# Designing a minibinder against an acylphosphatase

The target is an acylphosphatase from Verrucomicrobiota.

Target sequence: MKKRLRAIYSGRVQGVGFRATVARLARHFPLEGAIWNRRDGRVELVVEGEQSAIAGLLDAIRDTHLAPWIDSVDVLWEEPTNQLRGFSISWEEDLHSGC

Starting binder: SNELQSALLNEIFKVNKKFNKKFNKKPIKSEKEFKKFIAKLRKAYKKAREKVYEESGPKDKKAKDQLEDFHDLLLEERVEKYRKAYEERIKRLQ

Predicted starting complex, target first:
């Protein structure tokens, strides 16, 4: 069953290659999603796929060389949109057609 | 709820960091050693969940069940990761 997760990473996560690192990791999972910088300095990730693949990506992010720079993550399960294609680094506006 | 799941995930990150150091520092070379390592990991994950309960406690059965489901999901993914790494090491030694 397809699930959707939104994760917001706090810490020194902008300007350090975090988005690129997550996008590269995501290629190893059967997931679709996007990641972008927020104006408040956090990084926002949305992914859709099987629950185990999503958990696998969340796990893998914390094994990277950037893990010490992550102060915390906030997660929210949402209804799948089925509108994500591949995995991209994006502007918030491109992925967030609603609120 | 989502706040409890976020708190759990952040605690689990601390556990994973500790166990990654253990896993990399002394190679596990037998199934007996691997089972002991995983047993300790399961205990640490349980302690992380208990800490979240103590700090913010689920308010109802639904929130408790959701947190336990998320805990189990994260644990199984981490166990599988360690199992794959262990199995690859054993194959290289053959």
């Amino acid at each position: 069953m397809k699930k959707r997760l939104r994760a917001i990473y706090s810490g020194r996560v902008q300007g350090v290659g975090f988005r690129a690192t997550v996008a590269r990791l995501a290629r190893h999972f059967p997931l679709e999603g996007a990641i972008w910088n927020r104006r408040d300095g956090r990084v926002e990730l949305v992914v859709e796929g099987e629950q185990s693949a999503i958990a696998g990506l969340l796990d893998a992010i914390r094994d990277t060389h950037l893990a010490p720079w992550i102060d915390s993550v906030d997660v929210l399960w949402e209804e799948p949109t089925n509108q994500l294609r591949g995995f991209s680094i994006s502007w918030e506006e491109d992925l967030h057609s609603g609120c | 709820s989502n706040e409890l799941q976020s708190a759990l995930l952040n605690e689990i990150f601390k556990v994973n960091k500790k166990f990654n150091k253990k896993f990399n520092k002394k190679p596990i070379k037998s199934e007996k050693e691997f089972k002991k390592f995983i047993a300790k990991l399961r205990k640490a994950y349980k302690k992380a969940r208990e800490k979240v309960y103590e700090e913010s406690g689920p308010k109802d059965k639904k929130a408790k069940d959701q947190l336990e489901d998320f805990h189990d999901l994260l644990l199984e993914e981490r166990v599988e990761k360690y199992r794959k790494a262990y199995e690859e090491r054993i194959k290289r030694l053959q």

Every structure and outcome here is a computed prediction, not a measurement.

## Design 1

Problem: If we introduce L9->F, should we expect the binder to improve?

Solution: No, expect a steep decline. L9, in the binder's first helix, rests against target V73. With phenylalanine, the model cannot place the binder reliably, suggesting the ring is too bulky here.

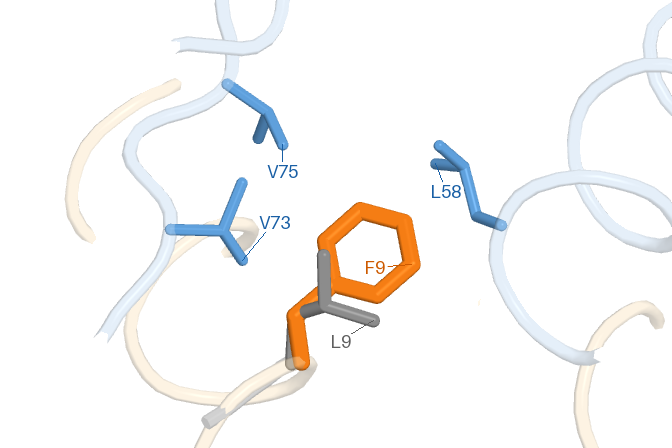
L9->F near target L58, V73 and V75, with the old side chain gray, the new one orange and target residues blue. Dashes in these pictures mark polar contacts in a single prediction; some don't hold up in repeat predictions, and the text doesn't count them.

## Design 2

Problem: Is the N2->Q variant a weaker or stronger partner for the target?

Solution: Weaker, the prediction says. Near the start of the first helix, both amides touch target L76, so the contacts leave the decline unexplained.

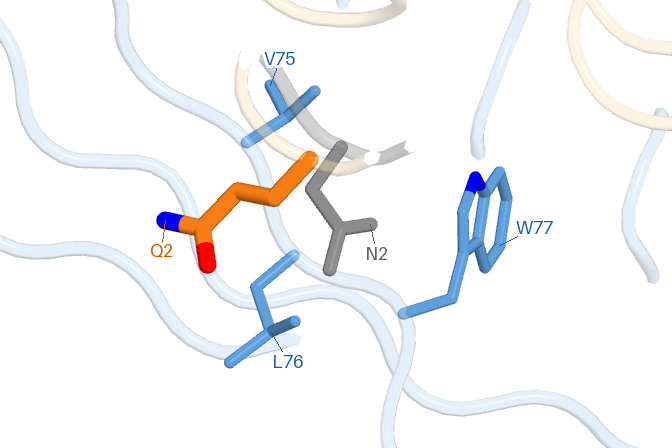
N2->Q near target V75, L76 and W77.

## Design 3

Problem: What does N10->F do to the interaction?

Solution: It is predicted to loosen it severely. From the first helix, N10 touches target S72 and hydrogen-bonds to R62 and the V73 backbone. A phenyl ring cannot make those bonds, which may be why no dependable complex emerges.

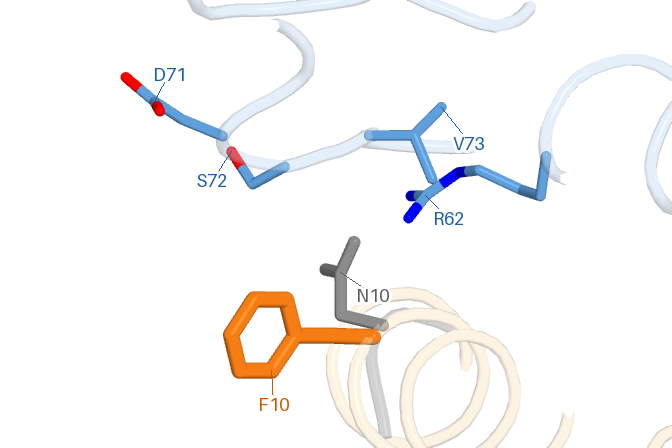
N10->F, overlaid on the earlier pose, near target R62, S72 and V73.

## Design 4

Problem: How would you characterise the impact of F13->Q on the bound state?

Solution: The modelled bound state is greatly destabilised. F13, in the first helix, lies against target R62 and A67. Glutamine leaves the binder's placement uncertain, probably because it lacks the ring's broad nonpolar face.

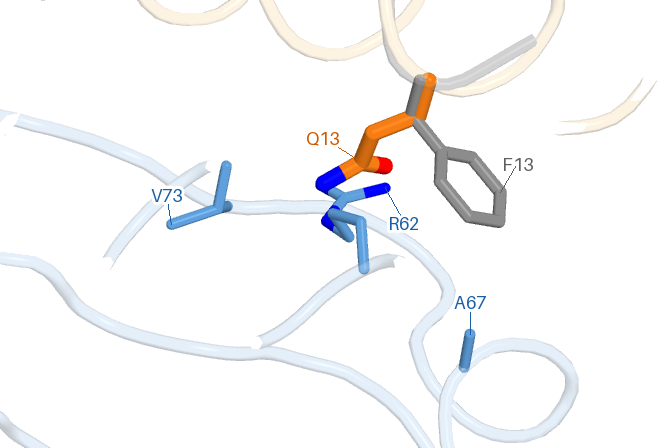
F13->Q, overlaid on the earlier pose, near target R62, A67 and V73.

## Design 5

Problem: Plainly, does N10->M help or harm binding?

Solution: It harms predicted binding badly, leaving no trustworthy pose. Flexible methionine fails as rigid phenylalanine did, which points to the loss of asparagine's hydrogen bonds to target R62 and V73.

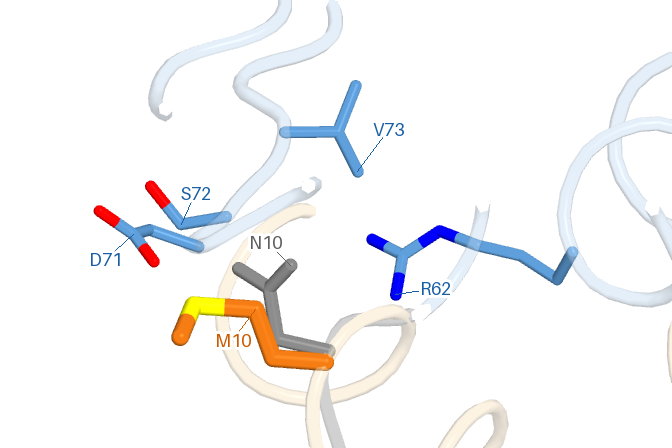
N10->M, overlaid on the earlier pose, near target R62, S72 and V73.

## Design 6

Problem: If we introduce L73->M, should we expect an improvement?

Solution: No, expect a decline. Binder L73, in the third helix, meets target Q51 and A55. Methionine keeps both and reaches S52, but its floppier chain may cost more to hold in place.

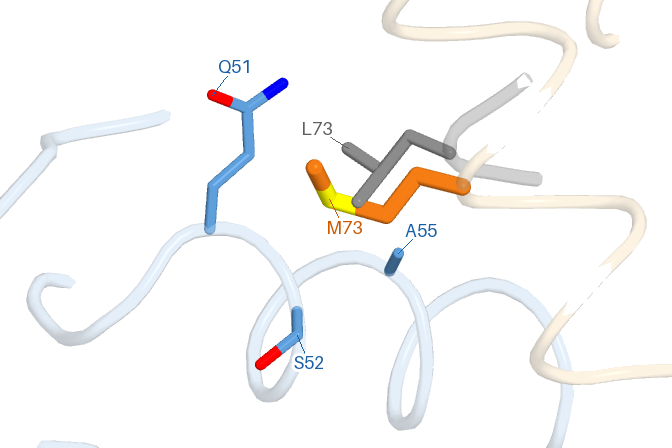
L73->M near target Q51, S52 and A55.

## Design 7

Problem: Is the E77->A variant a weaker or stronger partner?

Solution: Stronger, by prediction, and it becomes the incumbent. Glutamate in the third helix lies against target A55 and G56, whereas alanine touches D59. Removing a negative charge near that aspartate plausibly relieves repulsion, and a small side chain may fit better.

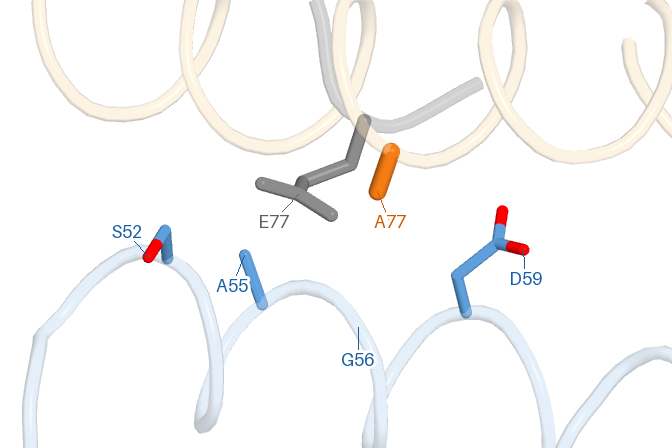
E77->A near target A55, G56 and D59.

## Design 8

Problem: What do F13->Q and K46->E together do to the interaction?

Solution: They loosen it sharply in the model. Q13 still touches target R62 and hydrogen-bonds to it and the A67 backbone, but the incumbent's bonds from N2 to the target's W77 backbone and from N16 to target D59 disappear. Position 46, in the second helix, makes no lasting contact either way. Design 4 makes F13->Q the likelier cause.

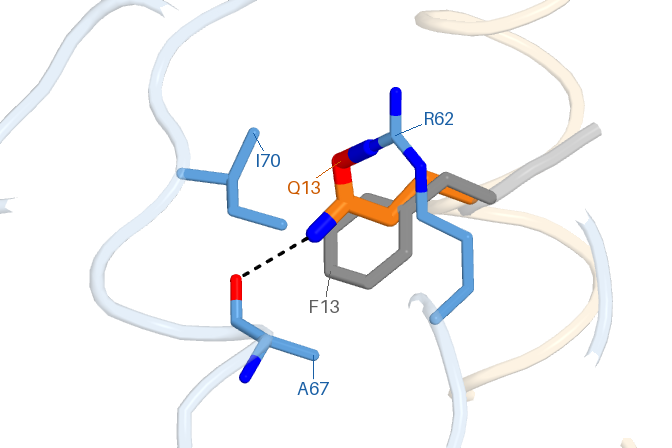
F13->Q near target R62, A67 and I70.

## Design 9

Problem: How do I12->V and K81->R together affect the bound state?

Solution: The predicted bound state is stabilised, giving a new incumbent. In the third helix, R81 keeps lysine's salt bridges to target D59 and D63 and also nestles against A60 and D63. Binder A77 gains target A55, while N2 loses its backbone bond to target W77. First-helix position 12 has no regular contact before or after. Arginine's broad guanidinium group may be responsible, but neither substitution is tested alone.

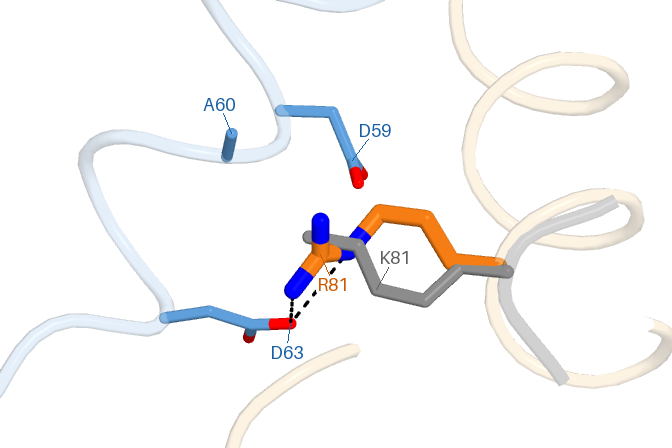
K81->R near target D59, A60 and D63.

## Design 10

Problem: Do F13->I and R78->E together help or harm binding?

Solution: They do heavy predicted harm, and the complex becomes unreliable. The ring against target R62 goes, and third-helix R78, which forms salt bridges with target D59 and D63, becomes an acid likely to repel them. Either change could suffice.

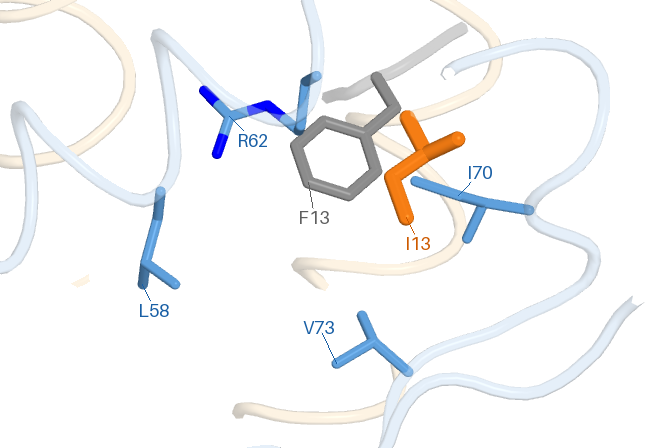
F13->I near target L58, R62, I70 and V73.

## Design 11

Problem: If we introduce P58->V, should we expect an improvement?

Solution: No, expect no meaningful change. Neither residue at this binder loop position keeps contact with the target. The incumbent retains proline.

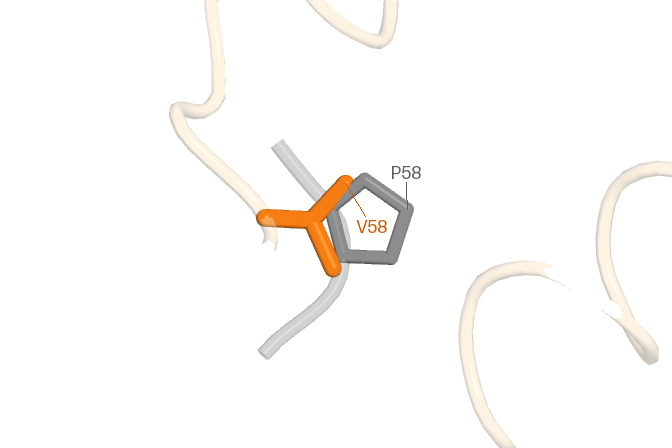
P58->V, with no target residue close enough to draw.

## Design 12

Problem: Is the F13->M variant a weaker or stronger partner?

Solution: Much weaker, as modelled. Methionine keeps the contact with target R62 and adds V73, yet being hydrophobic seems insufficient. A flat aromatic face probably suits the arginine better.

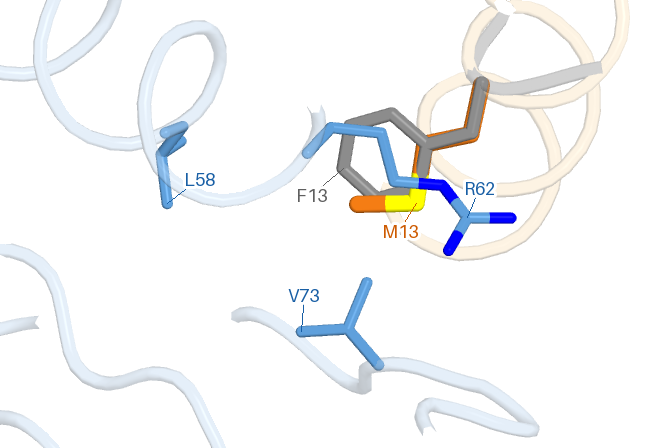
F13->M near target L58, R62 and V73.

## Design 13

Problem: What do A48->K and E68->Q together do to the interaction?

Solution: They are predicted to tighten it, and both enter the incumbent. These positions, in the second and third helices respectively, have no persistent target contact before or after, so contacts cannot explain the gain. A more positive binder might suit the target's acidic patch, but that is conjecture.

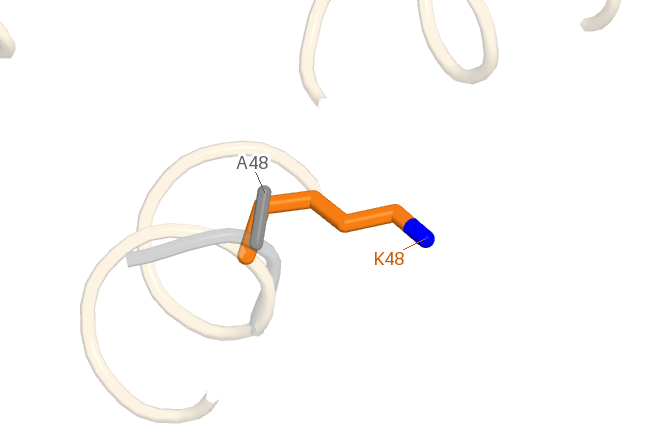
A48->K, with no target residue close enough to draw.

## Design 14

Problem: How would you characterise the joint impact of L9->A and R78->Q?

Solution: The computed bound state is severely destabilised, with no credible placement. Alanine offers target V73 less nonpolar surface than leucine, and neutral glutamine cannot form salt bridges with target D59 and D63. Their separate effects are unknown.

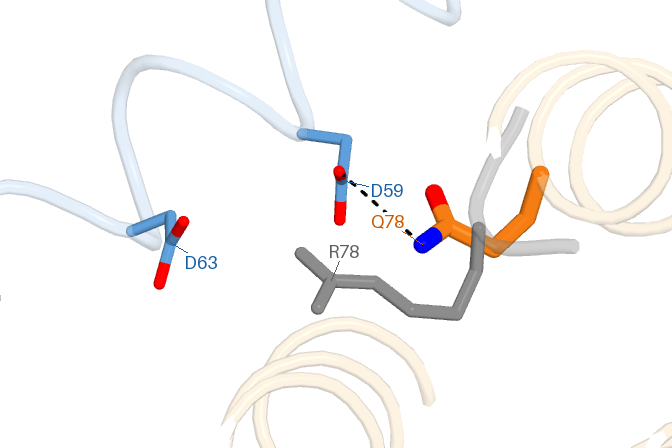
R78->Q near target D59 and D63.

## Design 15

Problem: Do F13->Y and A77->Y together help or harm binding?

Solution: They harm it, the model predicts. Y13 preserves the contacts with target R62 and A67. Y77 keeps target D59 but trades A55 for F29 and G56, while binder L74 picks up A55 and R81 loses A60. Bulk at 77 may shift the helix, though the new hydroxyl at 13 could also contribute.

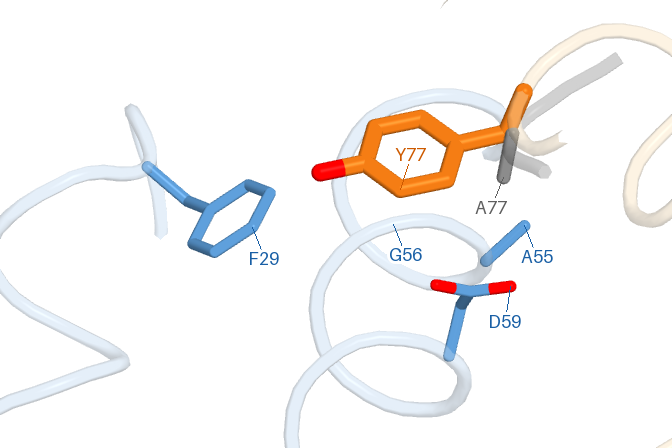
A77->Y near target F29, A55, G56 and D59.

## Design 16

Problem: If we introduce F70->M and R81->M, should we expect an improvement?

Solution: No, expect a large decline. Third-helix F70 covers target L58, V75 and W77, while R81 pairs with target D59 and D63. The methionines remove both ring and charge, and the pose becomes uncertain. Either loss could be responsible.

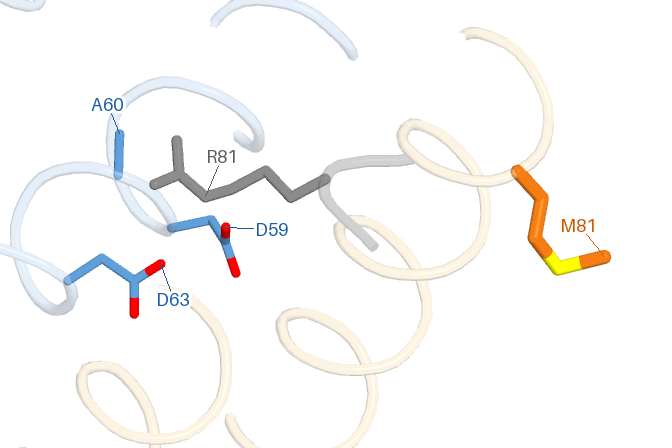
R81->M, overlaid on the earlier pose, near target D59, A60 and D63.

## What the target wants

Design 13 is the best overall, carrying I12->V, A48->K, E68->Q, E77->A and K81->R. Its modelled interface is confident, and it is predicted to bind far better than the starting binder.

Final binder: SNELQSALLNEVFKVNKKFNKKFNKKPIKSEKEFKKFIAKLRKAYKKKREKVYEESGPKDKKAKDQLQDFHDLLLEARVERYRKAYEERIKRLQ

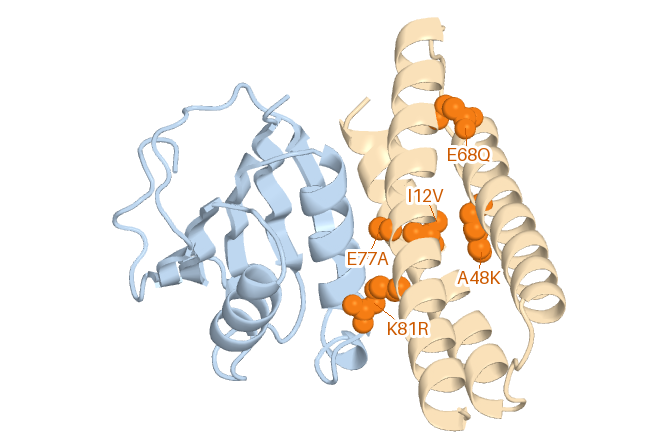
The final complex, with the target pale blue, the binder pale orange and side chains changed from the start as orange spheres.

Along the binder's first helix, the predictions favor leucine at 9 against target V73, asparagine at 10 bonding to the V73 backbone, and phenylalanine at 13 against target R62 and A67. Asparagine is preferred to glutamine at 2. Binder Q5, S6, N16 and N20 hydrogen-bond to target W77, V75, D59 and D63 respectively, but are never varied.

Along the third helix, the predictions favor leucine at 73, small, neutral alanine at 77, and arginines at 78 and 81 facing target D59 and D63. Phenylalanine at 70 covers the target's hydrophobic L58, V75 and W77. The evidence for 70, 78 and 81 comes only from paired substitutions.

The predictions argue against a ring at 9, nonpolar residues at 10, nonaromatic residues at 13, and acids or lost positive charge opposite the target's aspartates. Touching more target residues does not by itself improve predicted binding.